Scientist: The target is a peptidase C51 domain-containing protein: MMHDKAAEYIGINAERKRGLMNYYNENCARFVKPSRRYYIKDGDNWCAMFTSVIANMYGLSPDQFPYEVSVGEQVKLARQMGIYTANMELAKPDDLIIFDWQGVNGWPDHVGFIKEIKNGVITTIEGNYKGTVGGRIIAMNSKFINGVIRL

The starting minibinder is: NNLSFEQQLQMMGAAMQALPDLQKEYKLSDEEARQLEESVGDAVMEMFEQNGGPEQVEAEFERLMERSDFSDEKKEKFRAIFRRMKEFARKRLQ

All structures and outcomes here are computed predictions, with no binding measured.

Tell me whether E37M+E38K affects how the binder binds the target.

Colleague: It seems to: predicted binding weakens greatly. On binder helix 2, E37 lay against target I138 and hydrogen-bonded to S142, while E38 grazed target Y129 and K130. This candidate cannot be placed reliably, so its contacts are unknown. The starting design remains our reference.

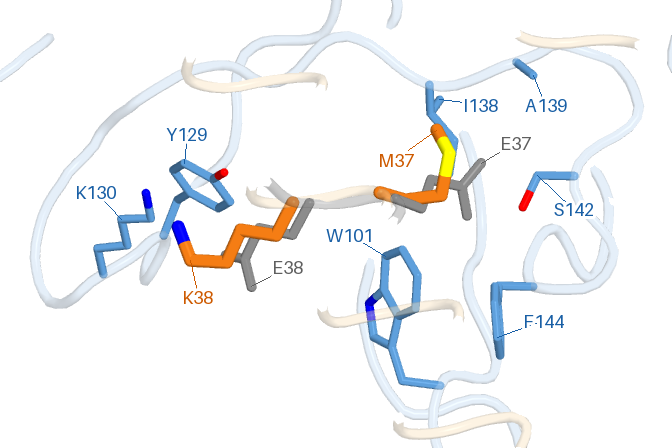
E37M+E38K is overlaid on the earlier pose near target K130, I138 and S142, with old side chains gray, new ones orange and target residues blue. In every panel, a dashed line is a polar contact in that particular model; the discussion ignores those that don't recur across predictions.

Scientist: How does D30N+F48L alter recognition of the target?

Colleague: Predicted recognition improves greatly, making this the reference. Binder D30 formed a salt bridge with target K143; N30 hydrogen-bonds to it and also rests on F144. Binder L48 only skims target I137, where F48 packed. A neutral amide may suit the aromatic neighbour better, but neither swap is tested alone.

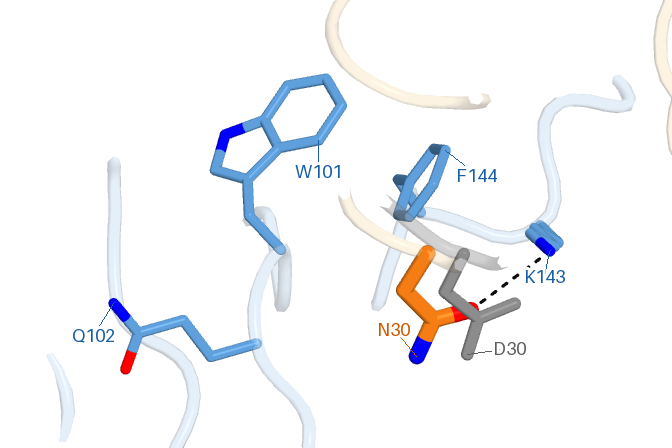
D30N is shown beside target K143 and F144.

Scientist: Is L9N+E38S expected to enhance or reduce affinity?

Colleague: It is expected to reduce it. Binder position 9, on helix 1, stays marginal to target K118 and N119. Binder E38 leaned on target K130, whereas serine finds no stable partner, perhaps being too short.

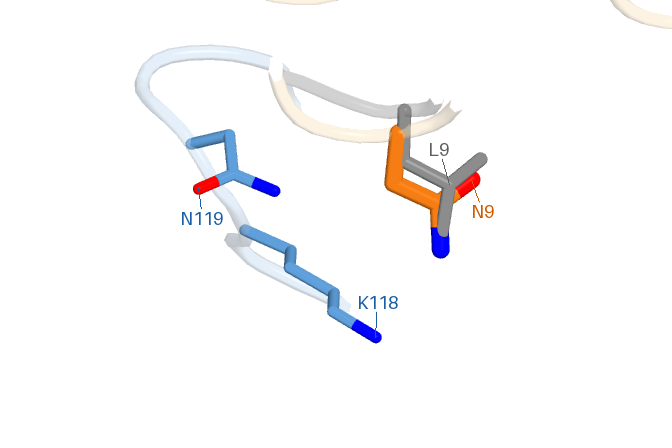
L9N is shown near target K118 and N119.

Scientist: Tell me whether R34E+E37D affects binding.

Colleague: Modelled binding weakens sharply. Binder E34 still meets target W101, but D37 loses glutamate's hydrogen bond to target S142 and its packing against F144. Binder N30 also loses its bond to target K143. Shorter reach, the charge reversal or both could be responsible.

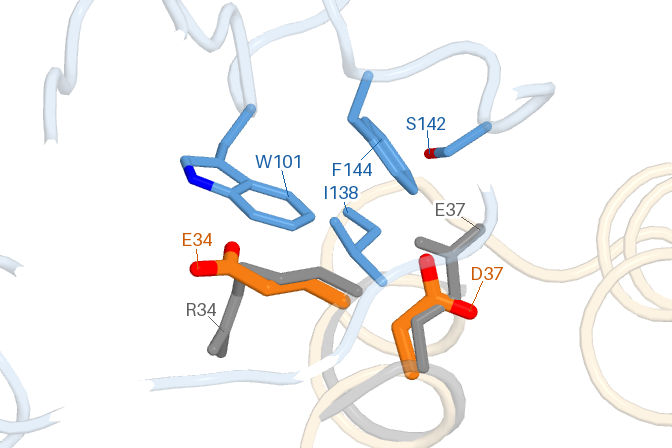
R34E+E37D is shown with target W101, S142 and F144.

Scientist: How does E6I+Q23K+E38D alter recognition?

Colleague: Predicted recognition is much worse, with no dependable binding arrangement. Binder E6 had a salt bridge to target K118, which isoleucine cannot make. Binder Q23 grazed target K143, and E38 lay against target K130. Removing an acid and adding a base near these lysines may be unfavorable.

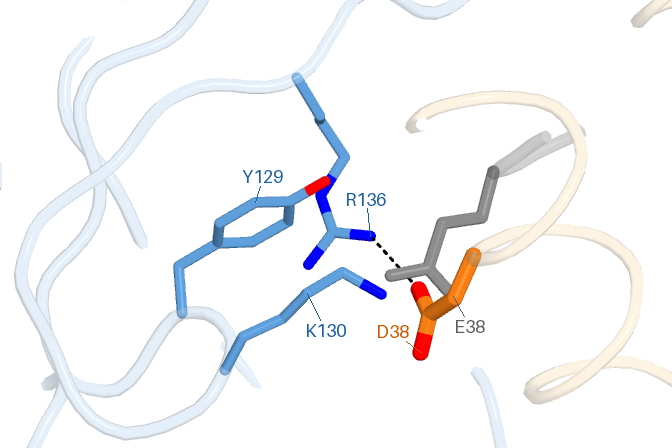
E38D is shown near target Y129, K130 and R136.

Scientist: Should M16Q+A33E+L48E raise or lower affinity?

Colleague: It is expected to lower it substantially. Binder M16 nestled against target V121, I137 and I138; glutamine keeps only the V121 packing and hydrogen-bonds to the I137 backbone. Binder E48 contacts target I137 but approaches the like-charged E116. Binder E33 adds a salt bridge to target K143, which loses its bond to binder N30. Reduced hydrophobic contact and repulsion plausibly outweigh the gains.

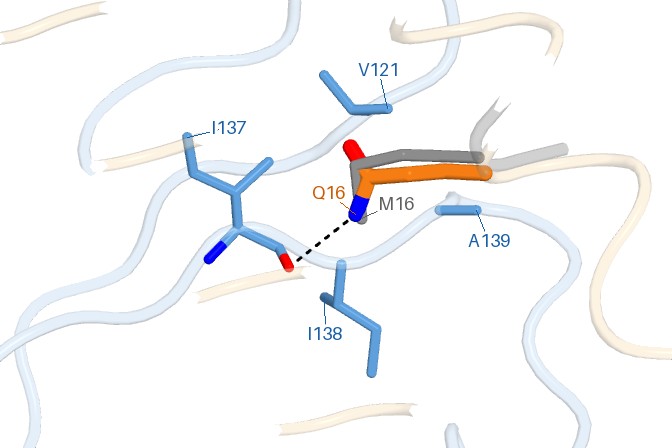
M16Q is shown against target V121, I137 and I138.

Scientist: Tell me whether L9Q+E38A+G41V changes binding.

Colleague: Predicted binding falls steeply, and the binder's placement becomes uncertain. Binder L9 was peripheral, E38 contacted target K130, and G41 brushed target I137. Valine might crowd that spot, but there are no reliable new contacts to confirm it.

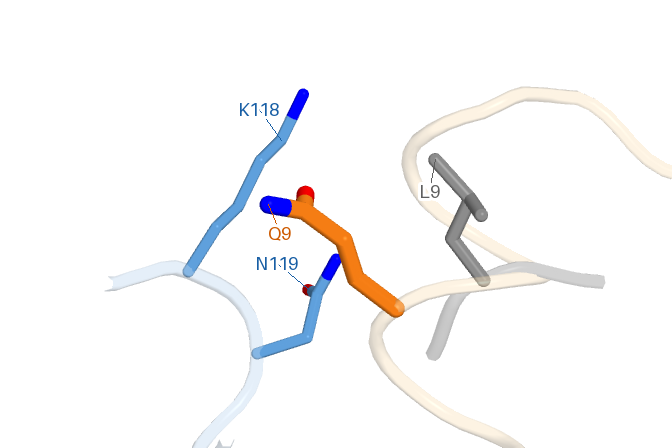
L9Q is overlaid on the earlier pose near target K118 and N119.

Scientist: What does A33F+R34E do to recognition?

Colleague: It worsens greatly in the prediction, which finds no convincing fit. Binder A33 sat against target F144, and R34 against target W101. Extra bulk and a reversed charge may suit this aromatic patch poorly.

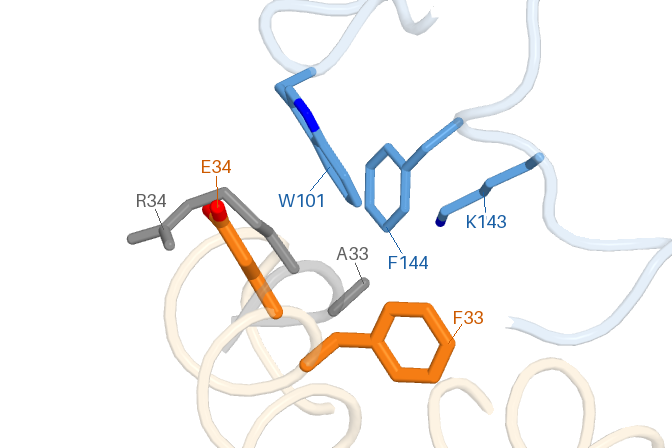
A33F+R34E is shown near target W101, K143 and F144.

Scientist: Is L9D+Q23F+L48M expected to enhance or reduce affinity?

Colleague: A reduction is expected. Binder D9 gains a salt bridge to target K118, M48 packs more closely against target I137, and F23 remains marginal to target K143. Binder E37 shifts its packing from target F144 to I138. These contacts don't readily explain the decline.

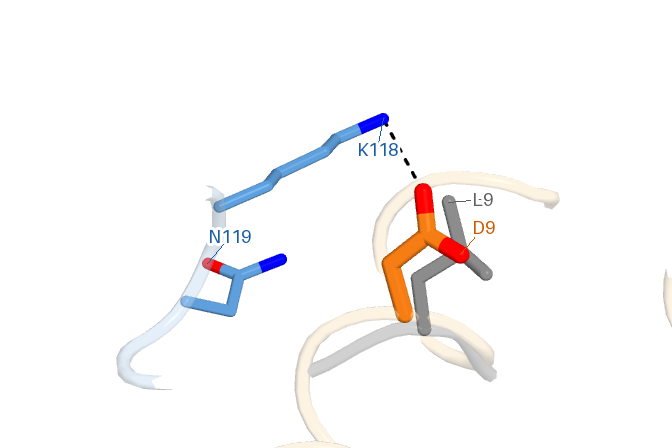
L9D is shown beside target K118 and N119.

Scientist: Tell me whether L9M+Q17K+N30R affects binding.

Colleague: It seems to: predicted binding improves, and this candidate becomes the reference. Binder R30 trades asparagine's bond to target K143 for hydrogen bonds to the D100 and W101 backbone, and lies along Q102, G103 and F144. Arginine's reach and hydrogen-bond donors probably suit that loop, though its contribution isn't isolated. Binder M9 stays peripheral, while K17 keeps target N141 but loses G120.

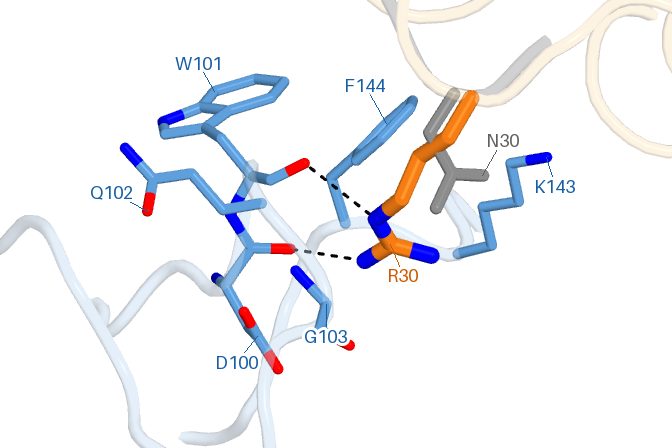
N30R is shown with target D100, W101, Q102, G103 and F144.

Scientist: How does R34A+E37Y+E38V alter recognition?

Colleague: Modelled recognition deteriorates markedly. Binder A34 loses target W101, and V38 gives up glutamate's salt bridge to target K130. Binder Y37 hydrogen-bonds to the target's A139 backbone instead of S142. Helix 1 also loses packing against target I138 and N141, suggesting a wider disturbance.

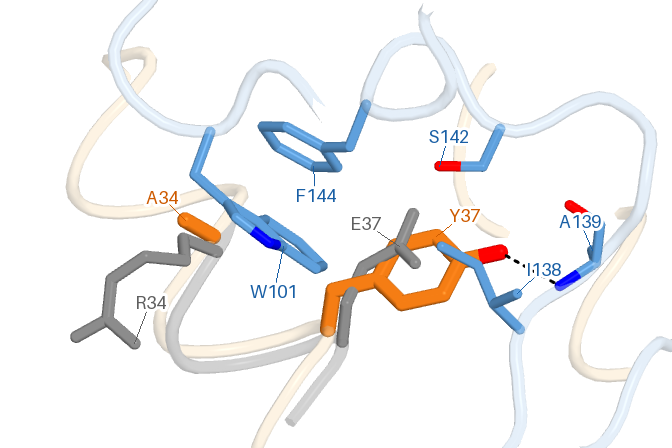
R34A+E37Y is shown with target W101, A139, S142 and F144.

Scientist: Should K17Q+Q23E raise or lower affinity?

Colleague: It is expected to raise it, so both swaps enter the reference. The restored binder Q17 keeps target N141, regains G120 and hydrogen-bonds to the N119 backbone. Binder E23, like Q23, only grazes target K143. Glutamine's fit or longer-range charge attraction could each help.

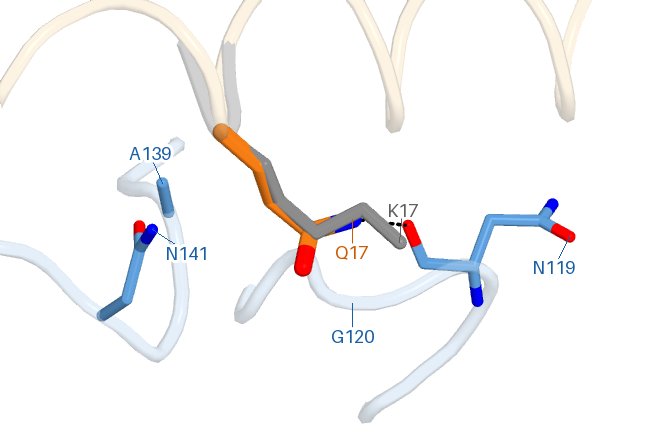
K17Q is shown beside target N119, G120 and N141.

Scientist: Tell me whether P20H+A33L affects binding.

Colleague: Predicted binding weakens. Binder H20 keeps proline's contact with target N141 and adds hydrogen bonds to S142 and the K143 backbone. Binder L33 still meets target F144, and E23 gains a salt bridge to target K143. However, binder Q17 loses its bond to target N119, and E37 shifts from target F144 to I138. The larger side chains may unsettle their neighbours.

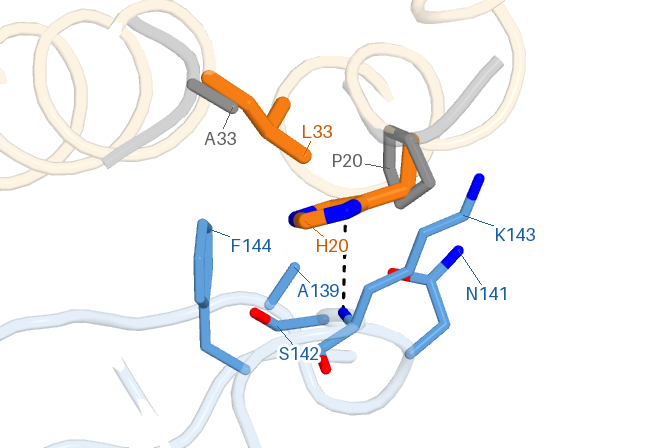
P20H+A33L is shown with target N141, S142, K143 and F144.

Scientist: How does G13Y+A33F+L48N change recognition?

Colleague: It is predicted to worsen greatly. Binder Y13 presses against target N119 and V121, which glycine hardly reached, F33 adds contact with target K143, and N48 has no lasting partner. Binder Q17 and P20 both lose their packing against target N141, so the added rings may prop the binder away there.

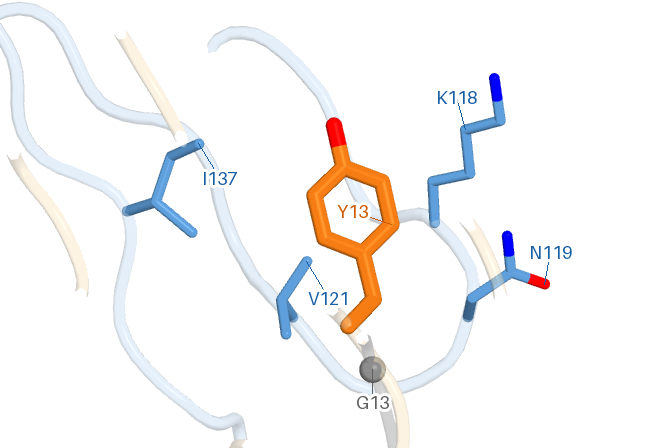
G13Y is shown near target N119 and V121.

Scientist: Is R30Q+R34N expected to enhance or reduce affinity?

Colleague: It is expected to reduce it. Binder Q30 keeps target F144 and the W101 backbone bond, but loses D100, Q102 and G103. Binder N34 retains target W101 and F144, while Q17 loses its bond to target N119. Thinner coverage of the loop is a plausible cause, though either swap could contribute.

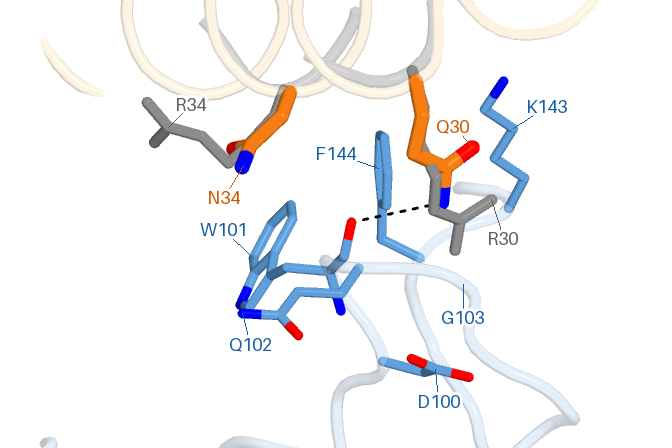
R30Q+R34N is shown with target D100, W101, Q102, G103 and F144.

Scientist: Which design comes out best overall?

Colleague: The one carrying L9M+Q23E+D30R+F48L relative to the start. It is predicted to bind far better, with a confidently modelled interface: NNLSFEQQMQMMGAAMQALPDLEKEYKLSREEARQLEESVGDAVMEMLEQNGGPEQVEAEFERLMERSDFSDEKKEKFRAIFRRMKEFARKRLQ

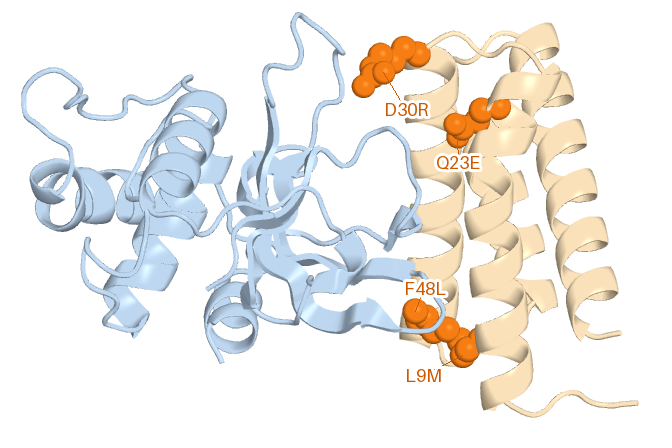
The final complex shows the target in pale blue and the binder in pale orange, with side chains that differ from the start as orange spheres.

Scientist: What does this target want from a binder?

Colleague: The predictions favor hydrophobic side chains, binder M16, V44 and M45, over the strand surface around target I137. On helix 1, they favor an amide at 17 and compact P20 against target N141. On helix 2, they favor a long hydrogen-bond donor, R30, for the target's D100–G103 loop, with small A33 against target F144 and R34 against target W101 and F144. Acids complete the interface: binder E37 bonds to target S142, and binder E38 and D42 pair with target K130. Binder D42, V44 and M45 were never swapped, so their roles rest on modelled contacts alone.

The predictions disfavor bulk at binder positions 13, 33 and 41, polar residues at 16 and 48, and replacing R34, E37 or E38. Every candidate combines swaps, so these preferences are inferences, and added contacts often accompany weaker predicted binding when existing ones are lost.